Mutational analysis of a nanobody designed against a ribosomal subunit interface protein

The target was a ribosomal subunit interface protein, represented by a sequence that may cover only one domain. The modelled site was made up of helical surfaces together with neighboring strand and loop residues.

Target sequence: MQIQVNSSNHIEGNIRLDEWVRSTLHASLERFEDDLTRIEVHLRDENGAKPGPHDKRCQMEARPKGHQPISVTHTATSLDQAVDGAAGKLNNALEHFYGKLRSKRGALELSDPDA

Starting nanobody (VHH) sequence: EVQLVESGGGVVQPGGSLRLSCAASGFTLGSYSMYWYRQAAGIERELIASILRNGNTYYVDSVKGRFTISRDNSENTMYLQMNSLRAEDTGLYYCAKITFDLSSSSGIAVETDTVWGQGTLVTVSS

Co-folded model of the target and the binder:
Amino acid sequence: MQIQVNSSNHIEGNIRLDEWVRSTLHASLERFEDDLTRIEVHLRDENGAKPGPHDKRCQMEARPKGHQPISVTHTATSLDQAVDGAAGKLNNALEHFYGKLRSKRGALELSDPDA
Amino acid sequence: EVQLVESGGGVVQPGGSLRLSCAASGFTLGSYSMYWYRQAAGIERELIASILRNGNTYYVDSVKGRFTISRDNSENTMYLQMNSLRAEDTGLYYCAKITFDLSSSSGIAVETDTVWGQGTLVTVSS
């Protein structure tokens, strides 16, 4: 499972940021590491240059092997909370996706081999 | 005042074990993801283990299976159990609370309220 982190158009890796995001995703998604080819992480400040508190947005797109990408977004007042929240949402989405997929696969395996 | 204080370092033989402690004050340790870094001579600090606020853990390959990160929220303390120690494990060990923010106009990530301990020295030698 490859992890790609983007926080701007010219993201040179902040090595600590990369380590931090990678550790969060590996810890949250360990059970899906063999099922995914990559995860793209996009970080941005939601309000840009506007005055006042700025919400942070984390978007994650996971690419299941042989299936369409799954994308989640989370916004929080801190970047660490935005990343943690997005990782939790992605874990839940993958559980739901593979739970449905395993249910359909089980039904197919019980079918007569007529194809 | 927000502080992290490491302890438990020392001199140990190859194959030996040490247990490091990271006592937190001024904040609730279990409300944050926490990290262990190490720094060998002439090398930048490297991440070796993390524990997320939900309790999930991550280890780099060089320590996976040998090191165990844990925490005790009632003691506001994080631990690193180090087993099967090798000479390359020698270095200063730091615990950290690391937070990031984005520059509002550029979107470049910067560290913000990051806290480091002073470090505890681990020496693995025969």

Every statement about binding here rests on a prediction, and structures and outcomes alike were computed rather than measured. Each trial introduced one or more mutations into the parent, meaning the best binder up to that point, and was judged against it. The mutations lay in the binder's three variable loops, CDR1, CDR2 and CDR3. The starting design could not be placed reliably on the target, so its residues had no assignable contacts.

Trial 1 combined Tyr58Ile in CDR2 with Phe100Arg and Glu111Asp in CDR3, removing two aromatic rings, adding a positive charge and shortening an acidic side chain. The variant ranked worse than the parent. Its placement was also uncertain, and the loss could not be traced to any one mutation.

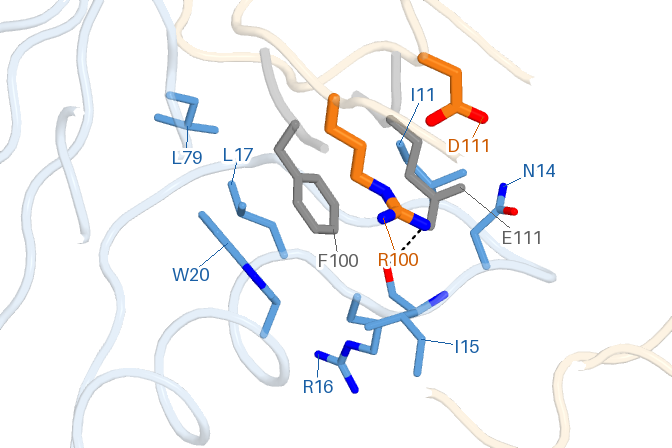
Phe100Arg and Glu111Asp are shown with target Asn14, Arg16, Leu17 and Trp20, with old side chains in gray, new ones in orange and target residues in blue. Dashes in these pictures mark polar contacts in a single prediction; the discussion ignores those that don't recur across predictions.

Trial 2 tested Asn56Ser, which exchanged one small polar residue in CDR2 for a smaller one. The ranking was essentially unchanged, and the parent was retained. No dependable binding geometry emerged, but the amide appeared to offer no advantage over a hydroxyl in this background.

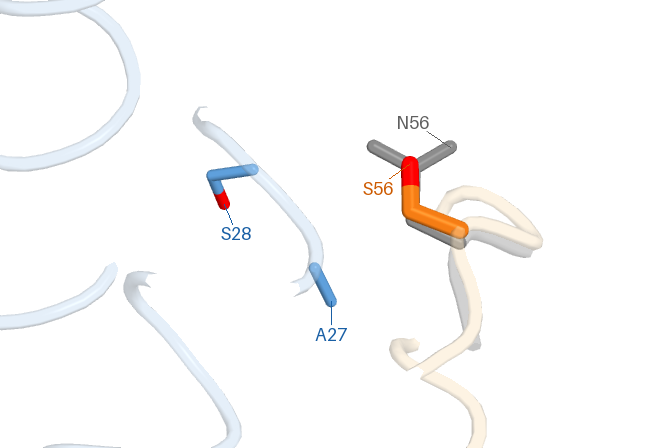
Asn56Ser is shown with target Ala27 and Ser28.

In trial 3, Phe100Glu replaced an aromatic ring in CDR3 with a carboxylate. The modelled interaction got weaker. There were no trustworthy contacts to explain this, although a preference for a nonpolar side chain at position 100 would fit both this result and trial 1.

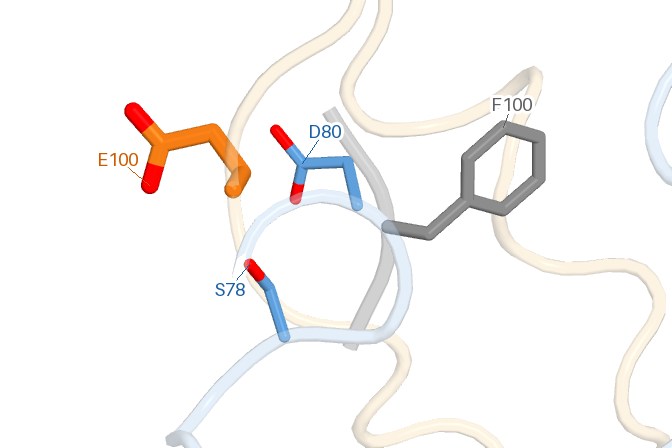
Phe100Glu is shown with target Ser78 and Asp80, with the parent superimposed on the variant's pose.

Trial 4 introduced Leu102Asp, turning a hydrophobic CDR3 residue into a short acidic one. This was computed to be unfavorable. The binder's position remained unresolved, so the loss of nonpolar surface and the cost of burying a charge were only possible explanations.

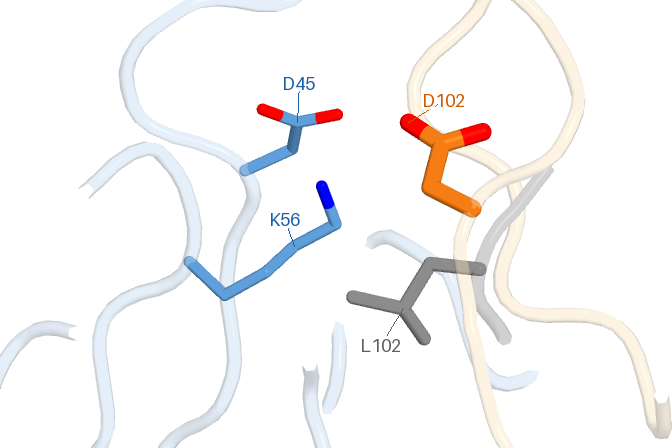
Leu102Asp is shown with target Asp45 and Lys56, with the parent overlaid on the variant's pose.

Trial 5 paired Tyr58Ala, which cut a CDR2 side chain back to a methyl group, with Gly107Ile, which added a branched side chain at a flexible point in CDR3. The pair ranked worse. Without a settled pose, the effect of losing the ring could not be separated from that of restricting the loop.

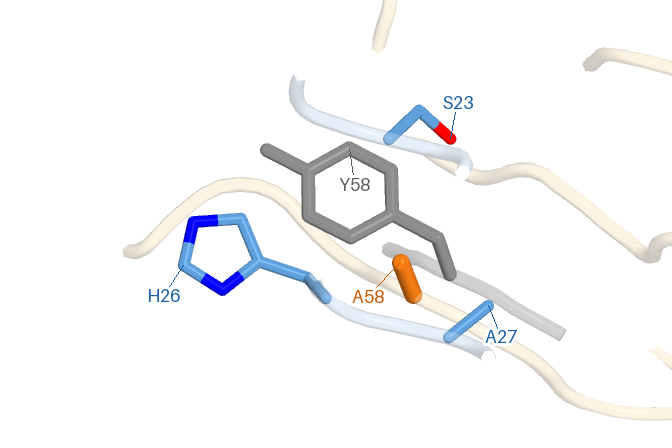
Tyr58Ala is shown with target Ser23, His26 and Ala27.

In trial 6, Ser104Asp and Glu111Tyr added a negative charge at one CDR3 position and replaced one with an aromatic ring at another. Together they weakened the modelled interaction. The complex was again too uncertain to supply a structural reason.

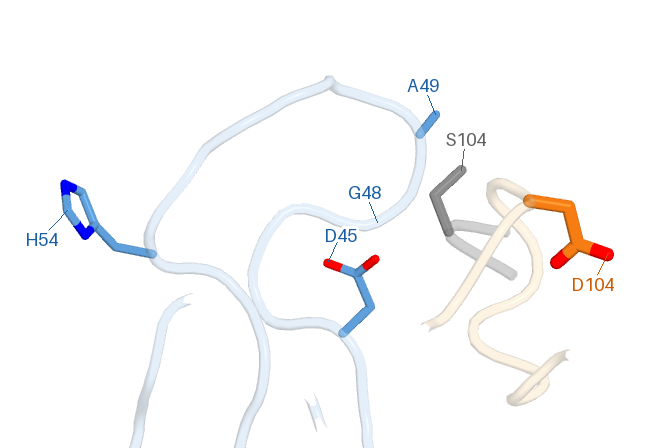
Ser104Asp is shown with target Asp45, Gly48, Ala49 and His54.

Trial 7 tested Tyr58Arg alone, placing a long, positively charged side chain in CDR2. The design ranked worse and still lacked a reliable orientation. Taken with the isoleucine and alanine variants, this suggested that the tyrosine was useful, although only this trial isolated the position.

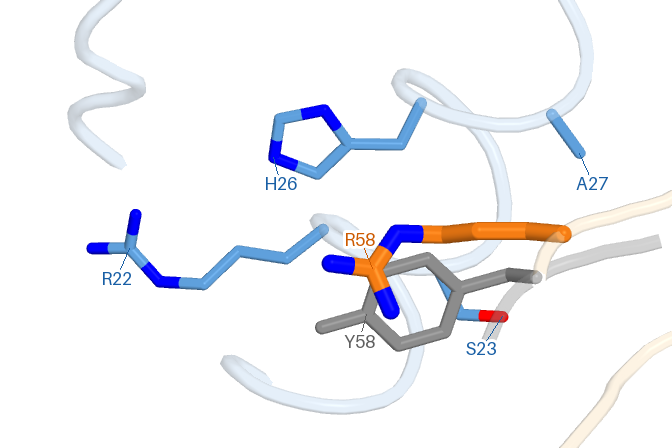
Tyr58Arg is shown with target Arg22, Ser23, His26 and Ala27.

In trial 8, Ile98Gln substituted a polar amide for a branched hydrocarbon near the start of CDR3. The mutation was computed to be unfavorable, leaving the starting design as the parent. Nonpolar character may have mattered here, but no contacts could be assigned to confirm it.

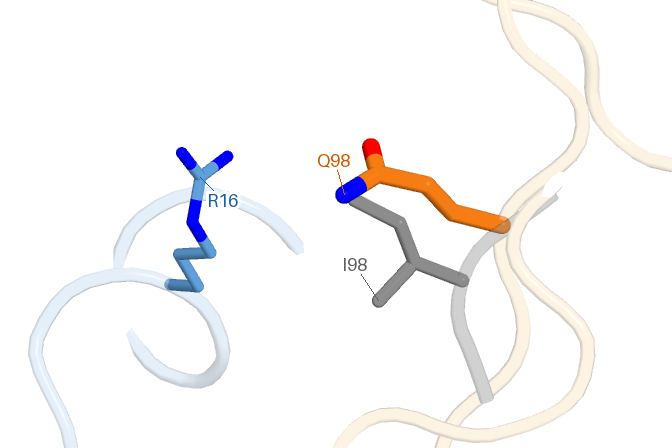
Ile98Gln is shown with target Arg16.

Trial 9 tested Ala109Ile, enlarging a small CDR3 side chain whose contacts were undefined. The variant ranked better and became the parent. The binder now adopted a credible pose, in which its Ile109 rested against target Ser7, Leu17 and Leu79. The larger aliphatic group probably reached a hydrophobic patch that alanine was too short to cover, helping to locate the loop.

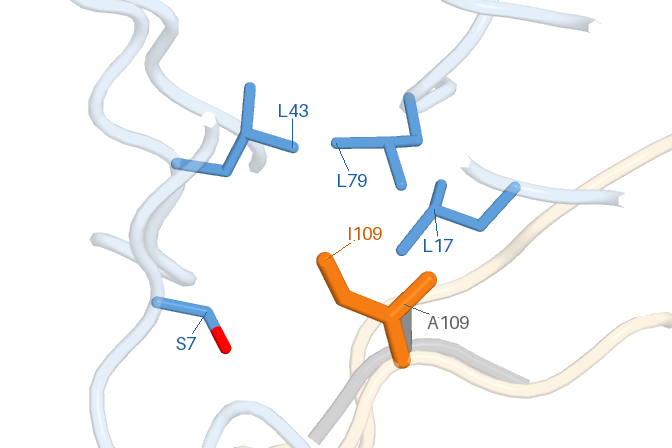
Ala109Ile is shown with target Ser7, Leu17, Leu43 and Leu79.

Trial 10 introduced Leu102Trp in CDR3, where the parent's leucine lay against target Arg44, Asp45 and Lys56. The modelled interaction got stronger, and the mutation was carried forward. Trp102 kept those contacts, extended to target Leu43 and Leu79, and formed a hydrogen bond with target Ser8. Elsewhere, the backbone of binder Ile109 gained a hydrogen bond to target Asn14, while that of binder Ser106 lost one to target Asn9. An indole offers both a broad nonpolar face and a hydrogen bond donor, which likely suited this mixed surface. A need for nonpolar bulk would also account for the poorer result with aspartate in trial 4.

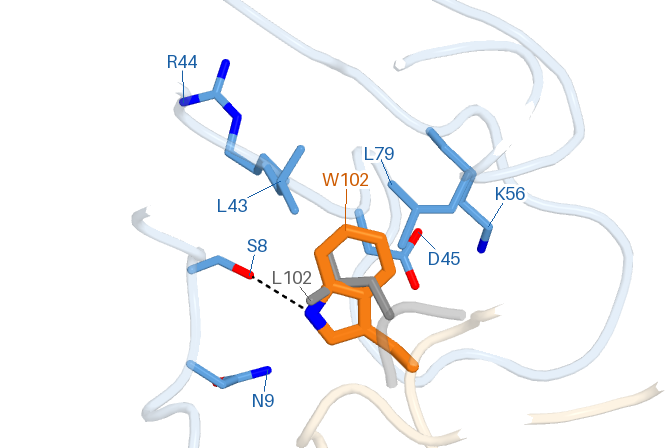
Leu102Trp is shown with target Ser8, Leu43, Arg44, Asp45, Lys56 and Leu79.

Trial 11 changed adjacent CDR3 residues through Thr99Val and Phe100Met. The threonine had no persistent contact with the target, whereas the phenylalanine packed against target Arg16, Leu17 and Trp20. The combination was computed to be favorable, and both mutations were kept. Val99 likewise made no lasting contact, and Met100 met the same residues as the ring had. Binder Asp101 gained packing against target Leu79 and a hydrogen bond to its backbone, while the bond from binder Ile109 to target Asn14 disappeared. Flexible methionine may have let the loop settle while preserving the nonpolar character that arginine and glutamate lacked. Valine could also have influenced the loop's shape, so neither mutation could be credited alone.

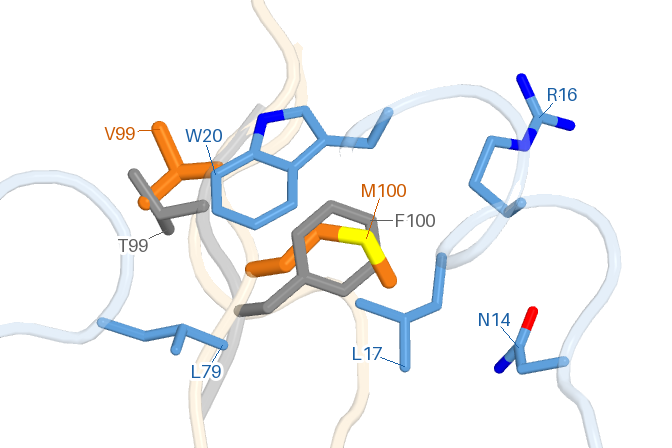
Thr99Val and Phe100Met are shown with target Asn14, Arg16, Leu17, Trp20 and Leu79.

Trial 12 combined Ser33Thr in CDR1, Asn56Ser in CDR2 and Ile109Leu in CDR3. In the parent, Ser33 had no stable partner, Asn56 touched target Ala27 and hydrogen-bonded to its backbone, and Ile109 contacted target Leu17, Leu43 and Leu79. The triple mutant ranked better and replaced the parent. Thr33 only grazed target Asp84, and Ser56 stayed against target Ala27 without the hydrogen bond. Leu109 packed against target His10 and Leu17 and formed a backbone-to-backbone hydrogen bond with target Asn9.

The changes spread beyond the mutated positions. Binder Tyr37 gained contact with target Glu19, and binder Trp102 recovered a hydrogen bond to target Ser8 that had lapsed in the parent. The binder lost the hydrogen bond from Tyr35 to target Trp20, the salt bridge from Arg53 to target Asp80, and the contact of Met100 with target Arg16. Leucine branches farther from the main chain than isoleucine and may have eased the backbone pairing. Its contribution was not isolated, however, and the neutral result for Asn56Ser in trial 2 came from a different parent.

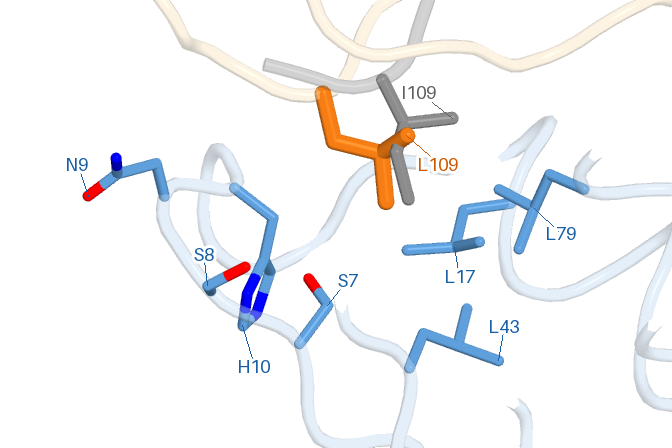
Ile109Leu is shown with target Asn9, His10, Leu17, Leu43 and Leu79.

Trial 13 altered CDR2 through Leu52Asp, Arg53Tyr and Tyr58Leu. The parent's Leu52 lay against target Thr24 and Ala27, its Arg53 made marginal contact with target Gln81 and Asp84, and its Tyr58 covered target Ser23, His26 and Ala27. The modelled interaction became far weaker, and the mutations were discarded. The variant could no longer be positioned with confidence. Aspartate may have put a charge against a largely nonpolar patch of helix, and leucine may have been a poor substitute for the flat tyrosine ring, in line with the other replacements at position 58. Removing arginine near an acidic target residue could also have contributed.

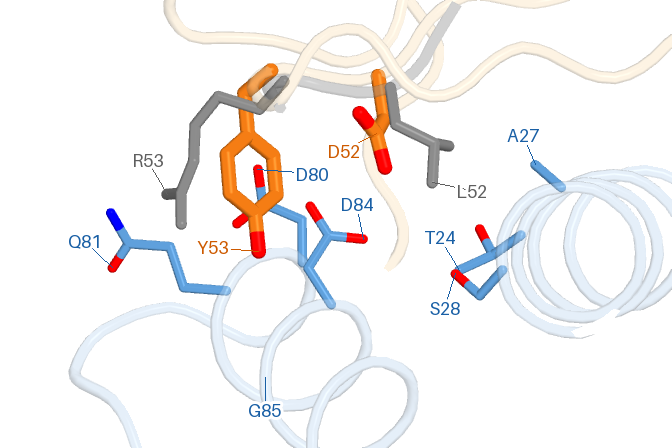
Leu52Asp and Arg53Tyr are shown with target Thr24, Ala27, Asp80, Gln81 and Asp84, with the variant superimposed on the parent's pose.

In trial 14, Leu109Ile was combined with Glu111Tyr in CDR3. Binder Leu109 had paired with the backbone of target Asn9 and touched target His10 and Leu17, while binder Glu111 had rested against target Arg16. The variant ranked far worse and was not adopted. It had no well-defined binding mode. Isoleucine had been compatible with a defined pose in earlier parents, and both previous variants that altered Glu111 had ranked worse, so replacing the glutamate beside a positively charged arginine was a plausible cause. Position 111 was never changed alone, however, and this parent may have depended on Leu109.

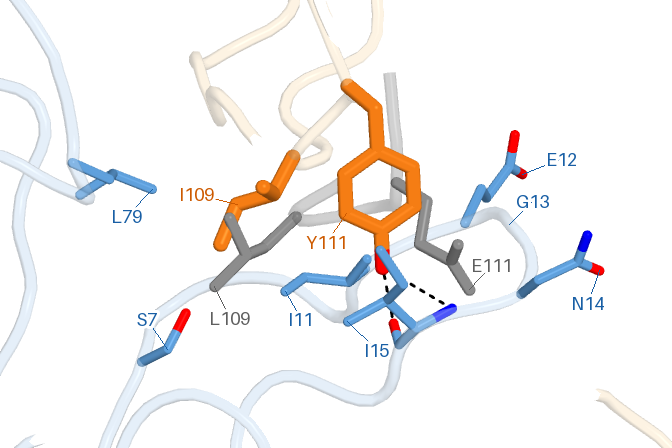
Leu109Ile and Glu111Tyr are shown with target Ser7, Ile11, Asn14, Ile15 and Leu79.

Trial 15 introduced Asp101Glu and Leu109Pro, both in CDR3. The parent's Asp101 formed a salt bridge with target Lys56, and its Leu109 engaged target Asn9, His10 and Leu17 as before. The pair was computed to be highly unfavorable, so the parent stood. Glu101 touched target Lys56 without the salt bridge, and it packed against target Leu79 and hydrogen-bonded to that residue's backbone. Pro109 kept contact with target Leu17, but its backbone bonded to target Asn14 instead of Asn9. Binder Trp102 lost its hydrogen bond to target Ser8, and binder Trp116 lost contact with target Arg16.

The interactions of binder Tyr35, Arg53 and Met100 that had disappeared in trial 12 returned, but evidently did not compensate. Proline lacks a backbone NH and restricts the main chain, so it may have disrupted pairing with the target loop. The extra length of glutamate may equally have spoiled the geometry of the salt bridge.

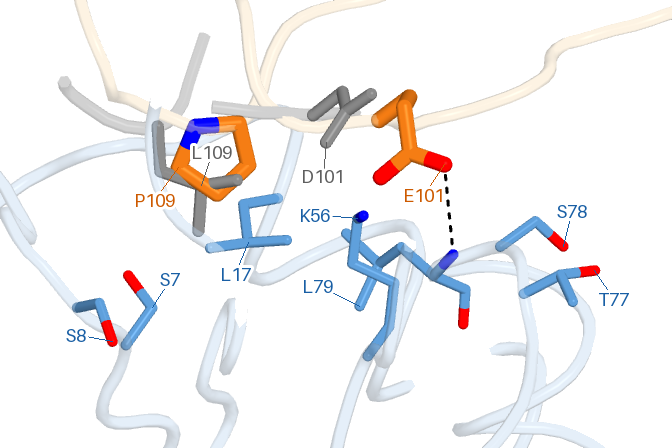
Asp101Glu and Leu109Pro are shown with target Ser7, Ser8, Leu17, Lys56 and Leu79.

The best design overall came from trial 12 and carried Ser33Thr, Asn56Ser, Thr99Val, Phe100Met, Leu102Trp and Ala109Leu relative to the start. It ranked far better than the starting nanobody, and its interface was predicted with moderate confidence.

Final nanobody sequence: EVQLVESGGGVVQPGGSLRLSCAASGFTLGSYTMYWYRQAAGIERELIASILRNGSTYYVDSVKGRFTISRDNSENTMYLQMNSLRAEDTGLYYCAKIVMDWSSSSGILVETDTVWGQGTLVTVSS

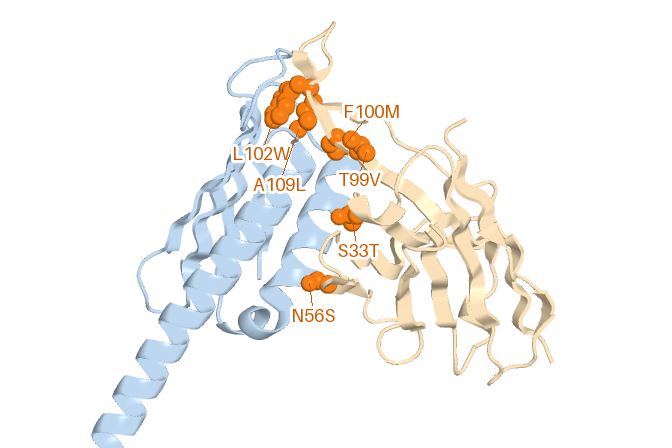
The whole final complex is shown with the target in pale blue, the binder in pale orange and the side chains that differ from the start as orange spheres.

Overall, the predictions favored a binder that engaged this target mainly through CDR3. The clearest support, from single mutations, was for tryptophan at position 102, spanning target Leu43 to Asp45, Lys56 and Leu79 and bonding to target Ser8, and for an aliphatic residue larger than alanine at position 109, against target Leu17. The best design used leucine there, and its Gly107, Ile108 and Leu109 followed the target loop from Asn9 to Ile11, with backbone hydrogen bonds to target Asn9. It also placed nonpolar Met100 against target Leu17 and Trp20, paired the short acidic Asp101 with target Lys56, and gathered Ile98, Glu111 and framework Trp116 around target Arg16.

Outside CDR3, the favored design covered a target helix, with binder Leu52, Ser56 and Tyr58 converging on target Ala27 and its neighbors. Framework Tyr37 and Leu47 met target Glu19, and framework Lys64 formed a salt bridge with target Glu30, although these positions were never varied. The predictions disfavored acidic residues at binder positions 100 and 102, glutamine at 98 and arginine at 58. Less directly, the combined mutations argued against a charge at 52, proline at 109, lengthening Asp101 and replacing Glu111. They favored keeping the binder's packing positions hydrophobic or aromatic, its acidic residues beside the target's basic ones, and its CDR3 backbone free to pair with the target loop.